The site on ribosome-binding factor A from Bacillota posed a mixed chemical problem: an exposed strand edge lay among helices whose hydrophobic side chains were interspersed with polar and charged ones. A binder had to cover the nonpolar surface without stranding hydrogen-bonding groups. All structures and binding effects here were computed, not measured.

Target: MNIERVNSELQKRITDILRNDINDPRMDSLGIITIMEVQASSDLDNCKVYISVYGGEAKGNDAIKILQSMSNYIRKLLFERMKIRKVPFLTFHLDNTLDYVSKISSLIDETNKNKK

Starting nanobody: QVQLVESGGGSVQAGGSLRLSCAASGSLSSSSILGWFRQAPGKEREGVAALSLATGRTYYANSVKGRFTVSLDNAKNTVYLQMNSLKPEDTALYYCAALNFLYGDSGREIGFLYWGQGTQVTVSA

A model of the two together, with the target as the first chain:
């Protein structure tokens, strides 16, 4: 199994779950979540999910705590949907490179509000 | 799937110029943001410049304002980073990135970032 393909598939699946399958009201406090990168270990024991959040009330490490509290549920859905022998445990981490991208996202949001 | 391929890196003396290219293939939405990041040895990856496909608006990190320009060639589906007045501290591996926003059934918007493989820029004193 190519680890790059595994990382790409995990990123896609985790994105779909966060988009469509989490109804916990704490998600509203996160604003826009961006999945920056996913790094699964070669033995698939662990998977680091690097994220940025923008526009929400929860900041930095508090947002990570919220996402981490959902990690077992997300892993359960991955197991059900991916049909793989082993699904890694997920840890969520802030990607500190995104302050500039977060500002750009705010600017884009204002522009989109002015368009139909 | 979006695939990003960078080119144009190389070595240059301080004060020189380079132009990086990033060819995008696959499905980019009109709300995508294309951008450039860089990572110097021993440092965290940092955002350098970005361009909105929807509005054409641009953003630059303070360390590169006035020296770097991001632009888009729609005909070639290629984003460029023109780097002028280069300094040794600009030495880094430069990545193209595409940020797509995806909208779910629950009304939640999630960003998804595609990364290129990187192209090396080295600026000698």
């Amino acid at each position: 199994m190519n680890i790059e393909r595994v990382n790409s598939e995990l990123q896609k699946r985790i994105t779909d779950i966060l988009r469509n399958d989490i109804n916990d009201p704490r998600m509203d406090s996160l604003g826009i979540i961006t999945i920056m990168e996913v790094q699964a270990s070669s033995d698939l024991d662990n998977c680091k999910v690097y994220i940025s959040v923008y526009g929400g009330e929860a900041k930095g490490n508090d947002a990570i705590k919220i996402l981490q509290s959902m990690s077992n549920y997300i892993r359960k859905l991955l197991f059900e949907r991916m049909k793989i022998r082993k699904v890694p445990f997920l840890t969520f981490h802030l990607d500190n490179t995104l302050d500039y991208v977060s500002k750009i996202s705010s600017l884009i949001d204002e522009t989109n509000k002015n368009k139909k | 799937q979006v695939q990003l391929v960078e080119s144009g890196g190389g070595s240059v003396q301080a004060g020189g110029s380079l132009r990086l290219s990033c060819a995008a293939s696959g499905s980019l939405s009109s709300s995508s943001i294309l951008g450039w990041f860089r990572q110097a040895p021993g440092k965290e990856r940092e955002g350098v410049a970005a361009l909105s496909l929807a509005t054409g608006r641009t953003y630059y990190a303070n360390s590169v304002k006035g020296r770097f320009t991001v632009s888009l060639d729609n005909a070639k589906n290629t984003v460029y980073l023109q780097m002028n007045s280069l300094k040794p501290e600009d030495t880094a591996l430069y990545y193209c990135a595409a940020l797509n926003f995806l909208y779910g059934d629950s009304g939640r918007e999630i960003g998804f970032l595609y990364w290129g493989q990187g192209t090396q820029v080295t600026v000698s004193a």

Numbering runs sequentially along each chain, with no antibody scheme. Every edit was to the binder, and the baseline means the best design so far. Initially, the binder's CDR3 loop paired its backbone with target I33 and I35 and lay against the helix bearing Q11, T15 and R19.

## Step 1

When G104S and L113M were introduced into CDR3, predicted binding improved greatly. Glycine had only grazed target R19 and N20, whereas serine packed against R19. Methionine kept leucine's hydrogen bonds to target Q11 and I35 and its contact with M36. Better coverage of R19 may have helped, but the edits were not separated. Both entered the baseline.

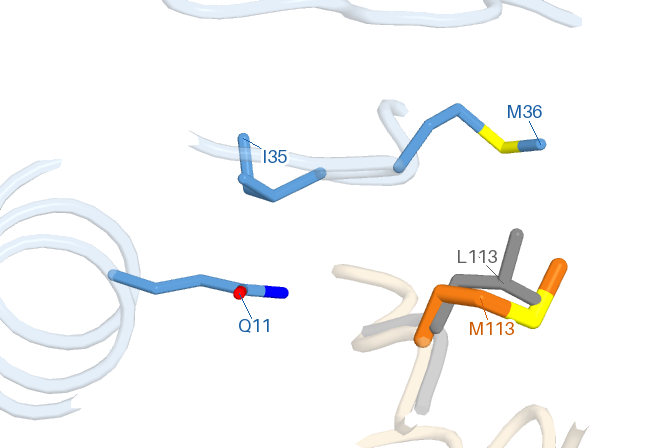
L113M near target Q11, I35 and M36, with the old side chain gray, the new one orange and target residues blue. In every panel, a dashed line is a polar contact in that particular model; the description keeps to bonds found in a majority of the models.

## Step 2

Variant E109I, in CDR3, had much higher predicted affinity than the baseline. Glutamate had touched target I32 and hydrogen-bonded to N112. Isoleucine gave up that bond but packed against I32, N112 and K115. A hydrocarbon probably suited I32 better than a carboxylate, which is costly to strip of water. The edit was kept.

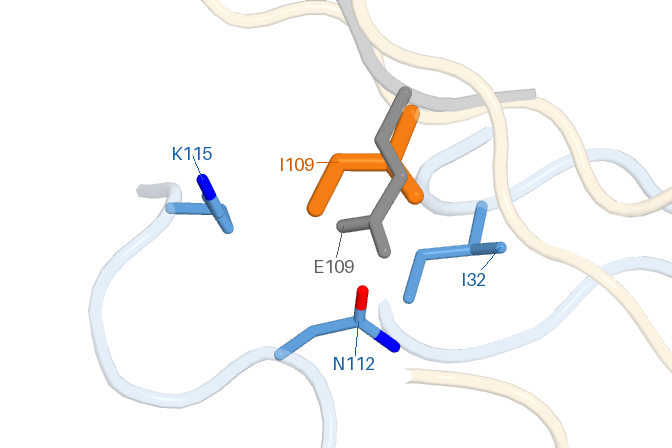
E109I near target I32, N112 and K115.

## Step 3

L102F with F112L, both in CDR3, was likely an improvement, by prediction. Phenylalanine at 102 added target T15 to the existing R19 contact. Leucine at 112 retained target Q11 and T15 and also reached I35. Binder Y103 gained a backbone hydrogen bond to R19, while M113 lost its bond to Q11. The pair plausibly fitted the helix more closely, and both were carried forward.

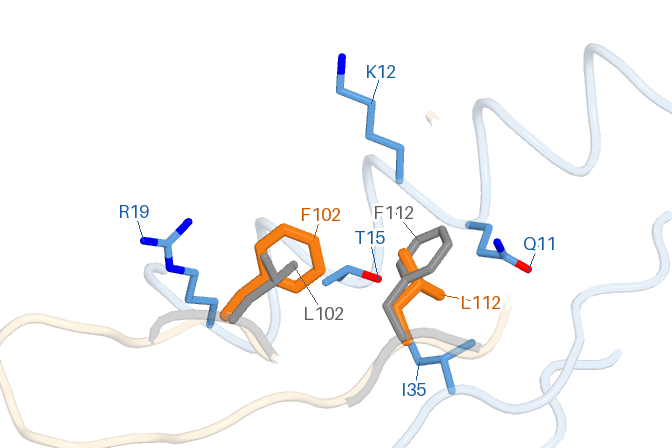
L102F and F112L near target Q11, T15, R19 and I35.

## Step 4

The predicted outcome for I109Y was a large loss against the baseline. Tyrosine still touched target I32 and N112 and added hydrogen bonds to the backbone of N112, K115 and K116, although binder Y103 lost its bond to N112. The extra contacts did not explain the result; perhaps the ring was too bulky. Isoleucine stayed.

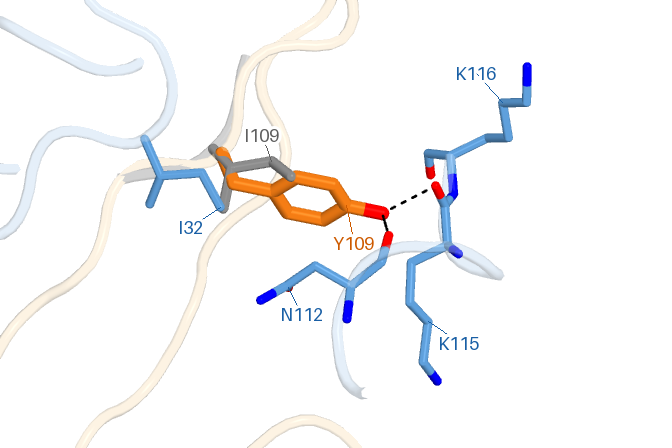
I109Y near target I32, N112, K115 and K116.

## Step 5

Carrying I109G and I110G, the modelled complex appeared far less stable than the baseline. Binder I110 had nestled among target T15, L18, R19 and I33, and I109 against I32 and N112. The glycines made only glancing contact, probably leaving hydrophobic surface uncovered and the loop more flexible. Neither was kept.

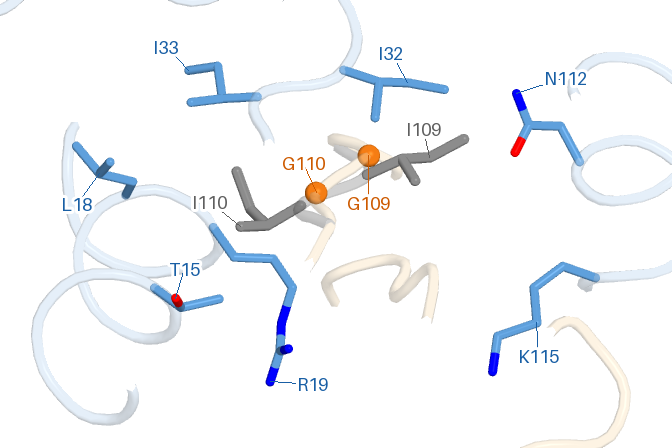
I109G and I110G near target T15, L18, R19, I32 and I33.

## Step 6

S104K with I110P came out far worse than the baseline in predicted binding. No reliable bound arrangement emerged, so new contacts could not be read. Lysine might have repelled target R19, where serine had rested, and proline might have distorted the loop beside the strand pairing. Both were dropped.

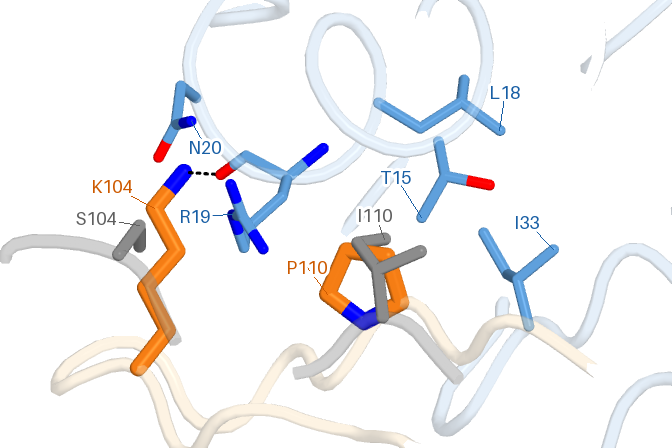
S104K and I110P near target T15, L18, R19, N20 and I33.

## Step 7

When R57I in CDR2 and G111F in CDR3 were introduced, predicted binding weakened sharply. Isoleucine touched target L107 and E110 but forfeited arginine's salt bridge to E110. Phenylalanine kept glycine's backbone bonds to target I33 and I35 and added contacts with I32, T34 and I108, while binder L99 lost I108 and F101 lost N112. Either the missing charge or crowding by the ring could have been responsible. The baseline stood.

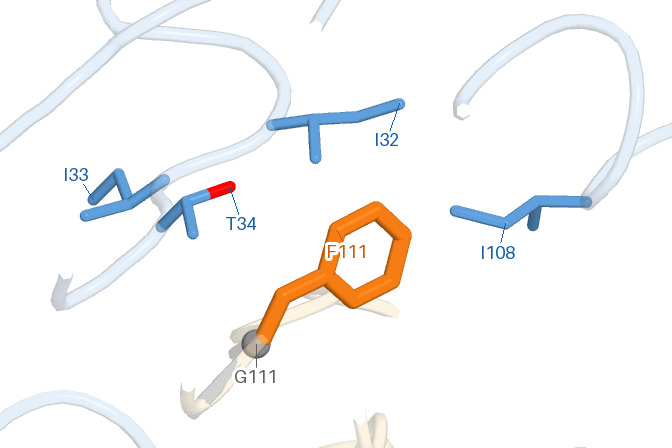
G111F near target I32, I33, T34 and I108.

## Step 8

Variant L51Y plus G111Y had far lower predicted affinity than the baseline. Binder L51, in CDR2, had only brushed target L107, while G111 had paired with the strand. The variant could not be placed with confidence. A ring at 111 may again have obstructed the fit, though L51Y could have contributed. Neither was retained.

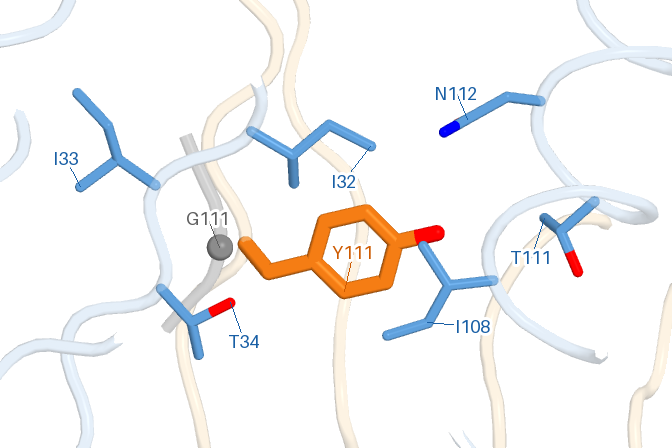
G111Y near target I32, I33, T34 and I108.

## Step 9

I109N was likely a major setback for predicted binding. Asparagine scarcely reached target I32 and N112, and binder R108 lost its hydrogen bond to L18 and its packing on R19. Though close to isoleucine in size, the polar amide seemed a poor partner for I32. It was discarded.

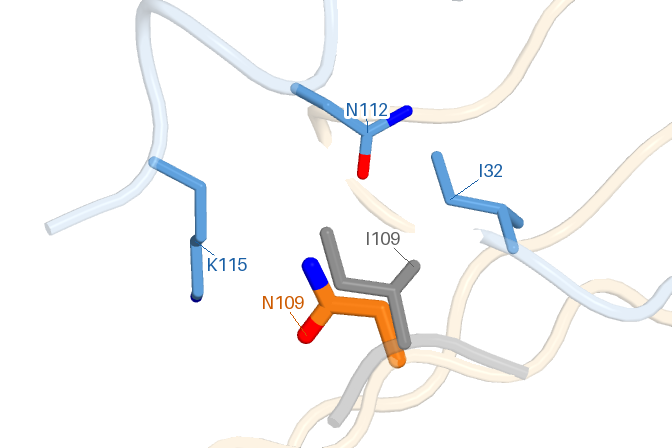
I109N near target I32, N112 and K115.

## Step 10

For I110R with L112Y, the computed binding outcome was a large loss relative to the baseline. Arginine left isoleucine's four target partners and touched only M27, while tyrosine kept T15 but lost Q11 and I35. The whole binder shifted. A positive charge beside target R19 and a larger residue at 112 were both plausible causes. The baseline was unchanged.

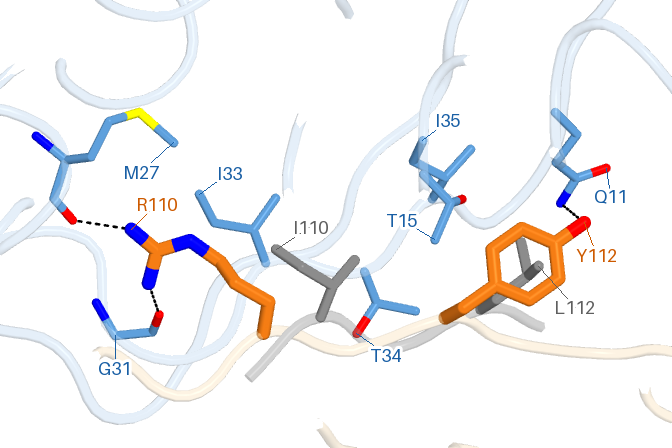
I110R and L112Y near target Q11, T15, M27, I33 and I35.

## Step 11

With Y103S and L112N in place, the modelled complex appeared less stable than the baseline. Serine preserved the backbone bond to target R19 but lost tyrosine's contacts with N112 and K115. Asparagine hydrogen-bonded to target Q11 and T15 but let go of I35. The new polar bonds apparently did not repay the lost packing, and the pair was set aside.

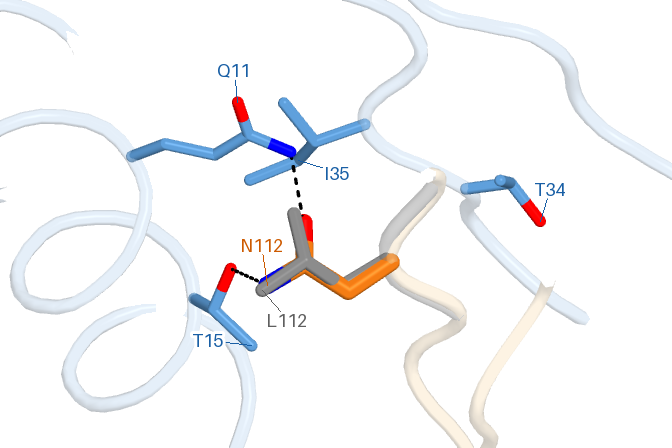
L112N near target Q11, T15 and I35.

## Step 12

I109G alone gave far worse predicted binding than the baseline. Glycine merely skimmed target I32 and I33, and a salt bridge between binder R45 and target E37 did not compensate. This isolated one edit from step 5: removing the side chain at 109 was enough for a large loss. Isoleucine remained.

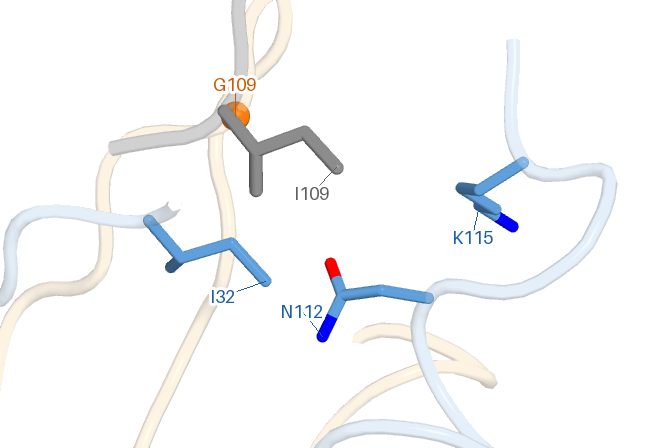
I109G near target I32, N112 and K115.

## Step 13

When Y103R and I109L were introduced, predicted binding weakened. Leucine touched target I32 and N112, as isoleucine had. Arginine kept the backbone bond to target R19 and bonded to the N112 backbone, but lost tyrosine's packing on N112 and put positive charge near K115. That may have been the cost, although leucine's different branching could not be excluded. Neither was adopted.

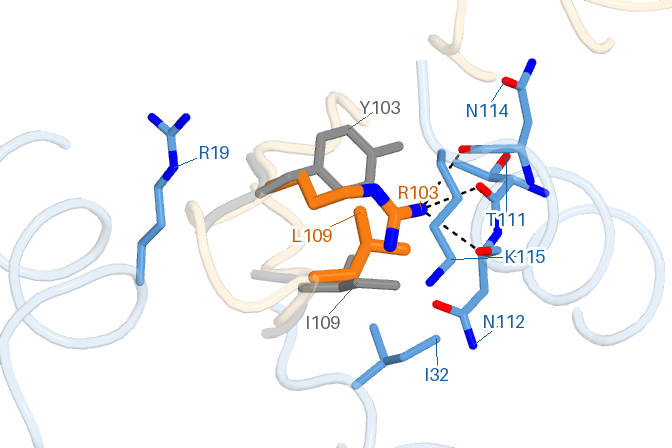
Y103R and I109L near target R19, I32, N112 and K115.

## Step 14

Variant Y103R plus I110F showed lower predicted affinity than the baseline. Arginine bonded to the target K115 backbone but lost tyrosine's contacts with N112. Phenylalanine retained target L18, R19 and I33 and exchanged T15 for M27. Binder R108 traded its L18 and R19 contacts for a salt bridge to D28, suggesting that the ring had displaced it. The baseline held.

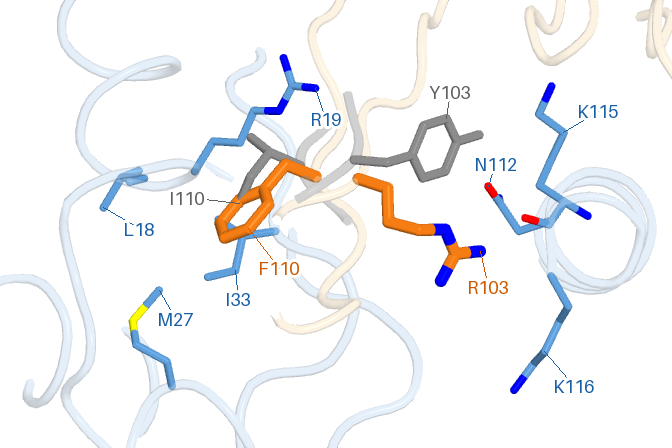
Y103R and I110F near target L18, R19, M27, I33 and K115.

## Step 15

F101M with G111E, both in CDR3, was predicted to be a severe setback. Phenylalanine had covered target I32, I108, T111 and N112, whereas methionine found no stable contact. Glutamate kept the strand pairing and hydrogen-bonded to target T34, but the binder shifted. Losing the ring or crowding the strand could each have explained this. Both were rejected.

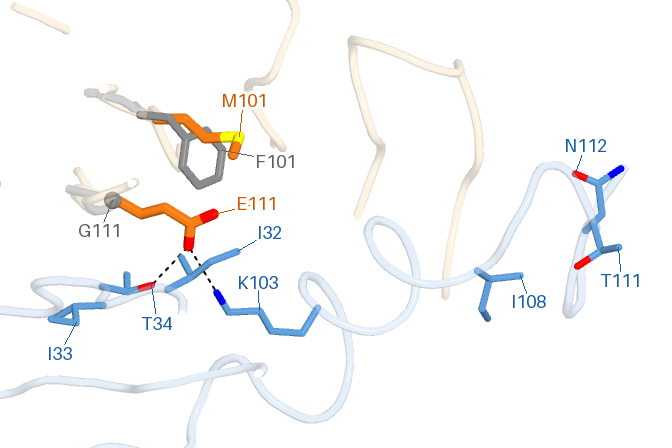
F101M and G111E near target I32, T34, I108, T111 and N112.

## Step 16

The predicted result for I110Y with G111S was a large loss against the baseline. Tyrosine hydrogen-bonded to the target L18 backbone and, like phenylalanine, exchanged T15 for M27, with the same rearrangement of binder R108. Serine kept the strand pairing and bonded to target T34. Even a small side chain may have been unwelcome at 111, but the edits were not tested apart. Neither was kept.

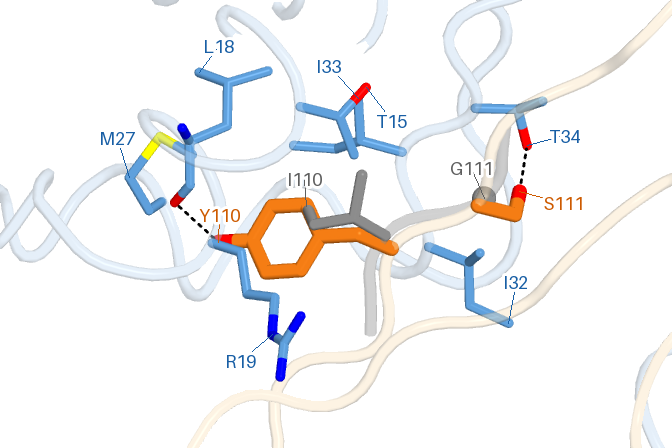
I110Y and G111S near target T15, L18, R19, M27, I33 and T34.

## What the predictions favored

The best design was the baseline from step 3, carrying L102F, G104S, E109I, F112L and L113M. It was predicted to bind far better than the start, through a confidently modelled interface.

Final nanobody: QVQLVESGGGSVQAGGSLRLSCAASGSLSSSSILGWFRQAPGKEREGVAALSLATGRTYYANSVKGRFTVSLDNAKNTVYLQMNSLKPEDTALYYCAALNFFYSDSGRIIGLMYWGQGTQVTVSA

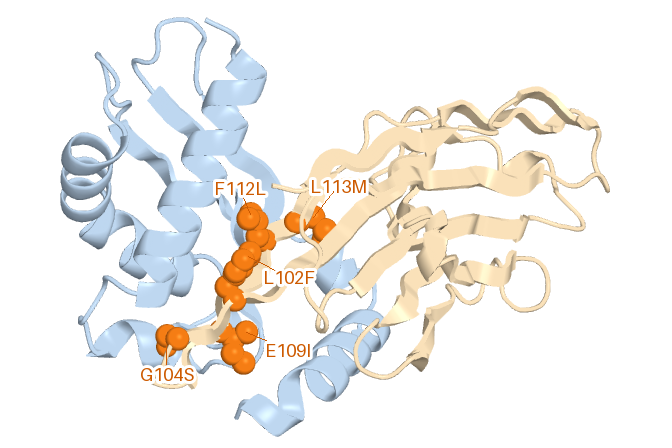
The final complex, with the target pale blue, the binder pale orange and side chains differing from the start as orange spheres.

The predictions favored a CDR3 that paired with target I33 and I35 through binder G111 and M113, with medium-sized aliphatic side chains around that pairing. The clearest evidence was for binder I109 against target I32, where glutamate, asparagine, glycine and tyrosine were each far worse. Binder I110 suited the patch formed by target T15, L18, R19 and I33, and L112 linked T15 to I35. Every replacement of binder G111 fared badly, though each came with a second edit.

Around this core, the favored design used aromatic rings: binder F101 against target I32 and I108, F102 against T15 and R19, and Y103 against N112 and K115. It also placed binder S104 by target R19 and kept the salt bridge from binder R57 to target E110.

The predictions argued against rings or glycine at binder 109 and 110, any side chain at 111, and, more tentatively, new positive charge near target R19 or K115. Extra hydrogen bonds did not make up for disturbed hydrophobic packing.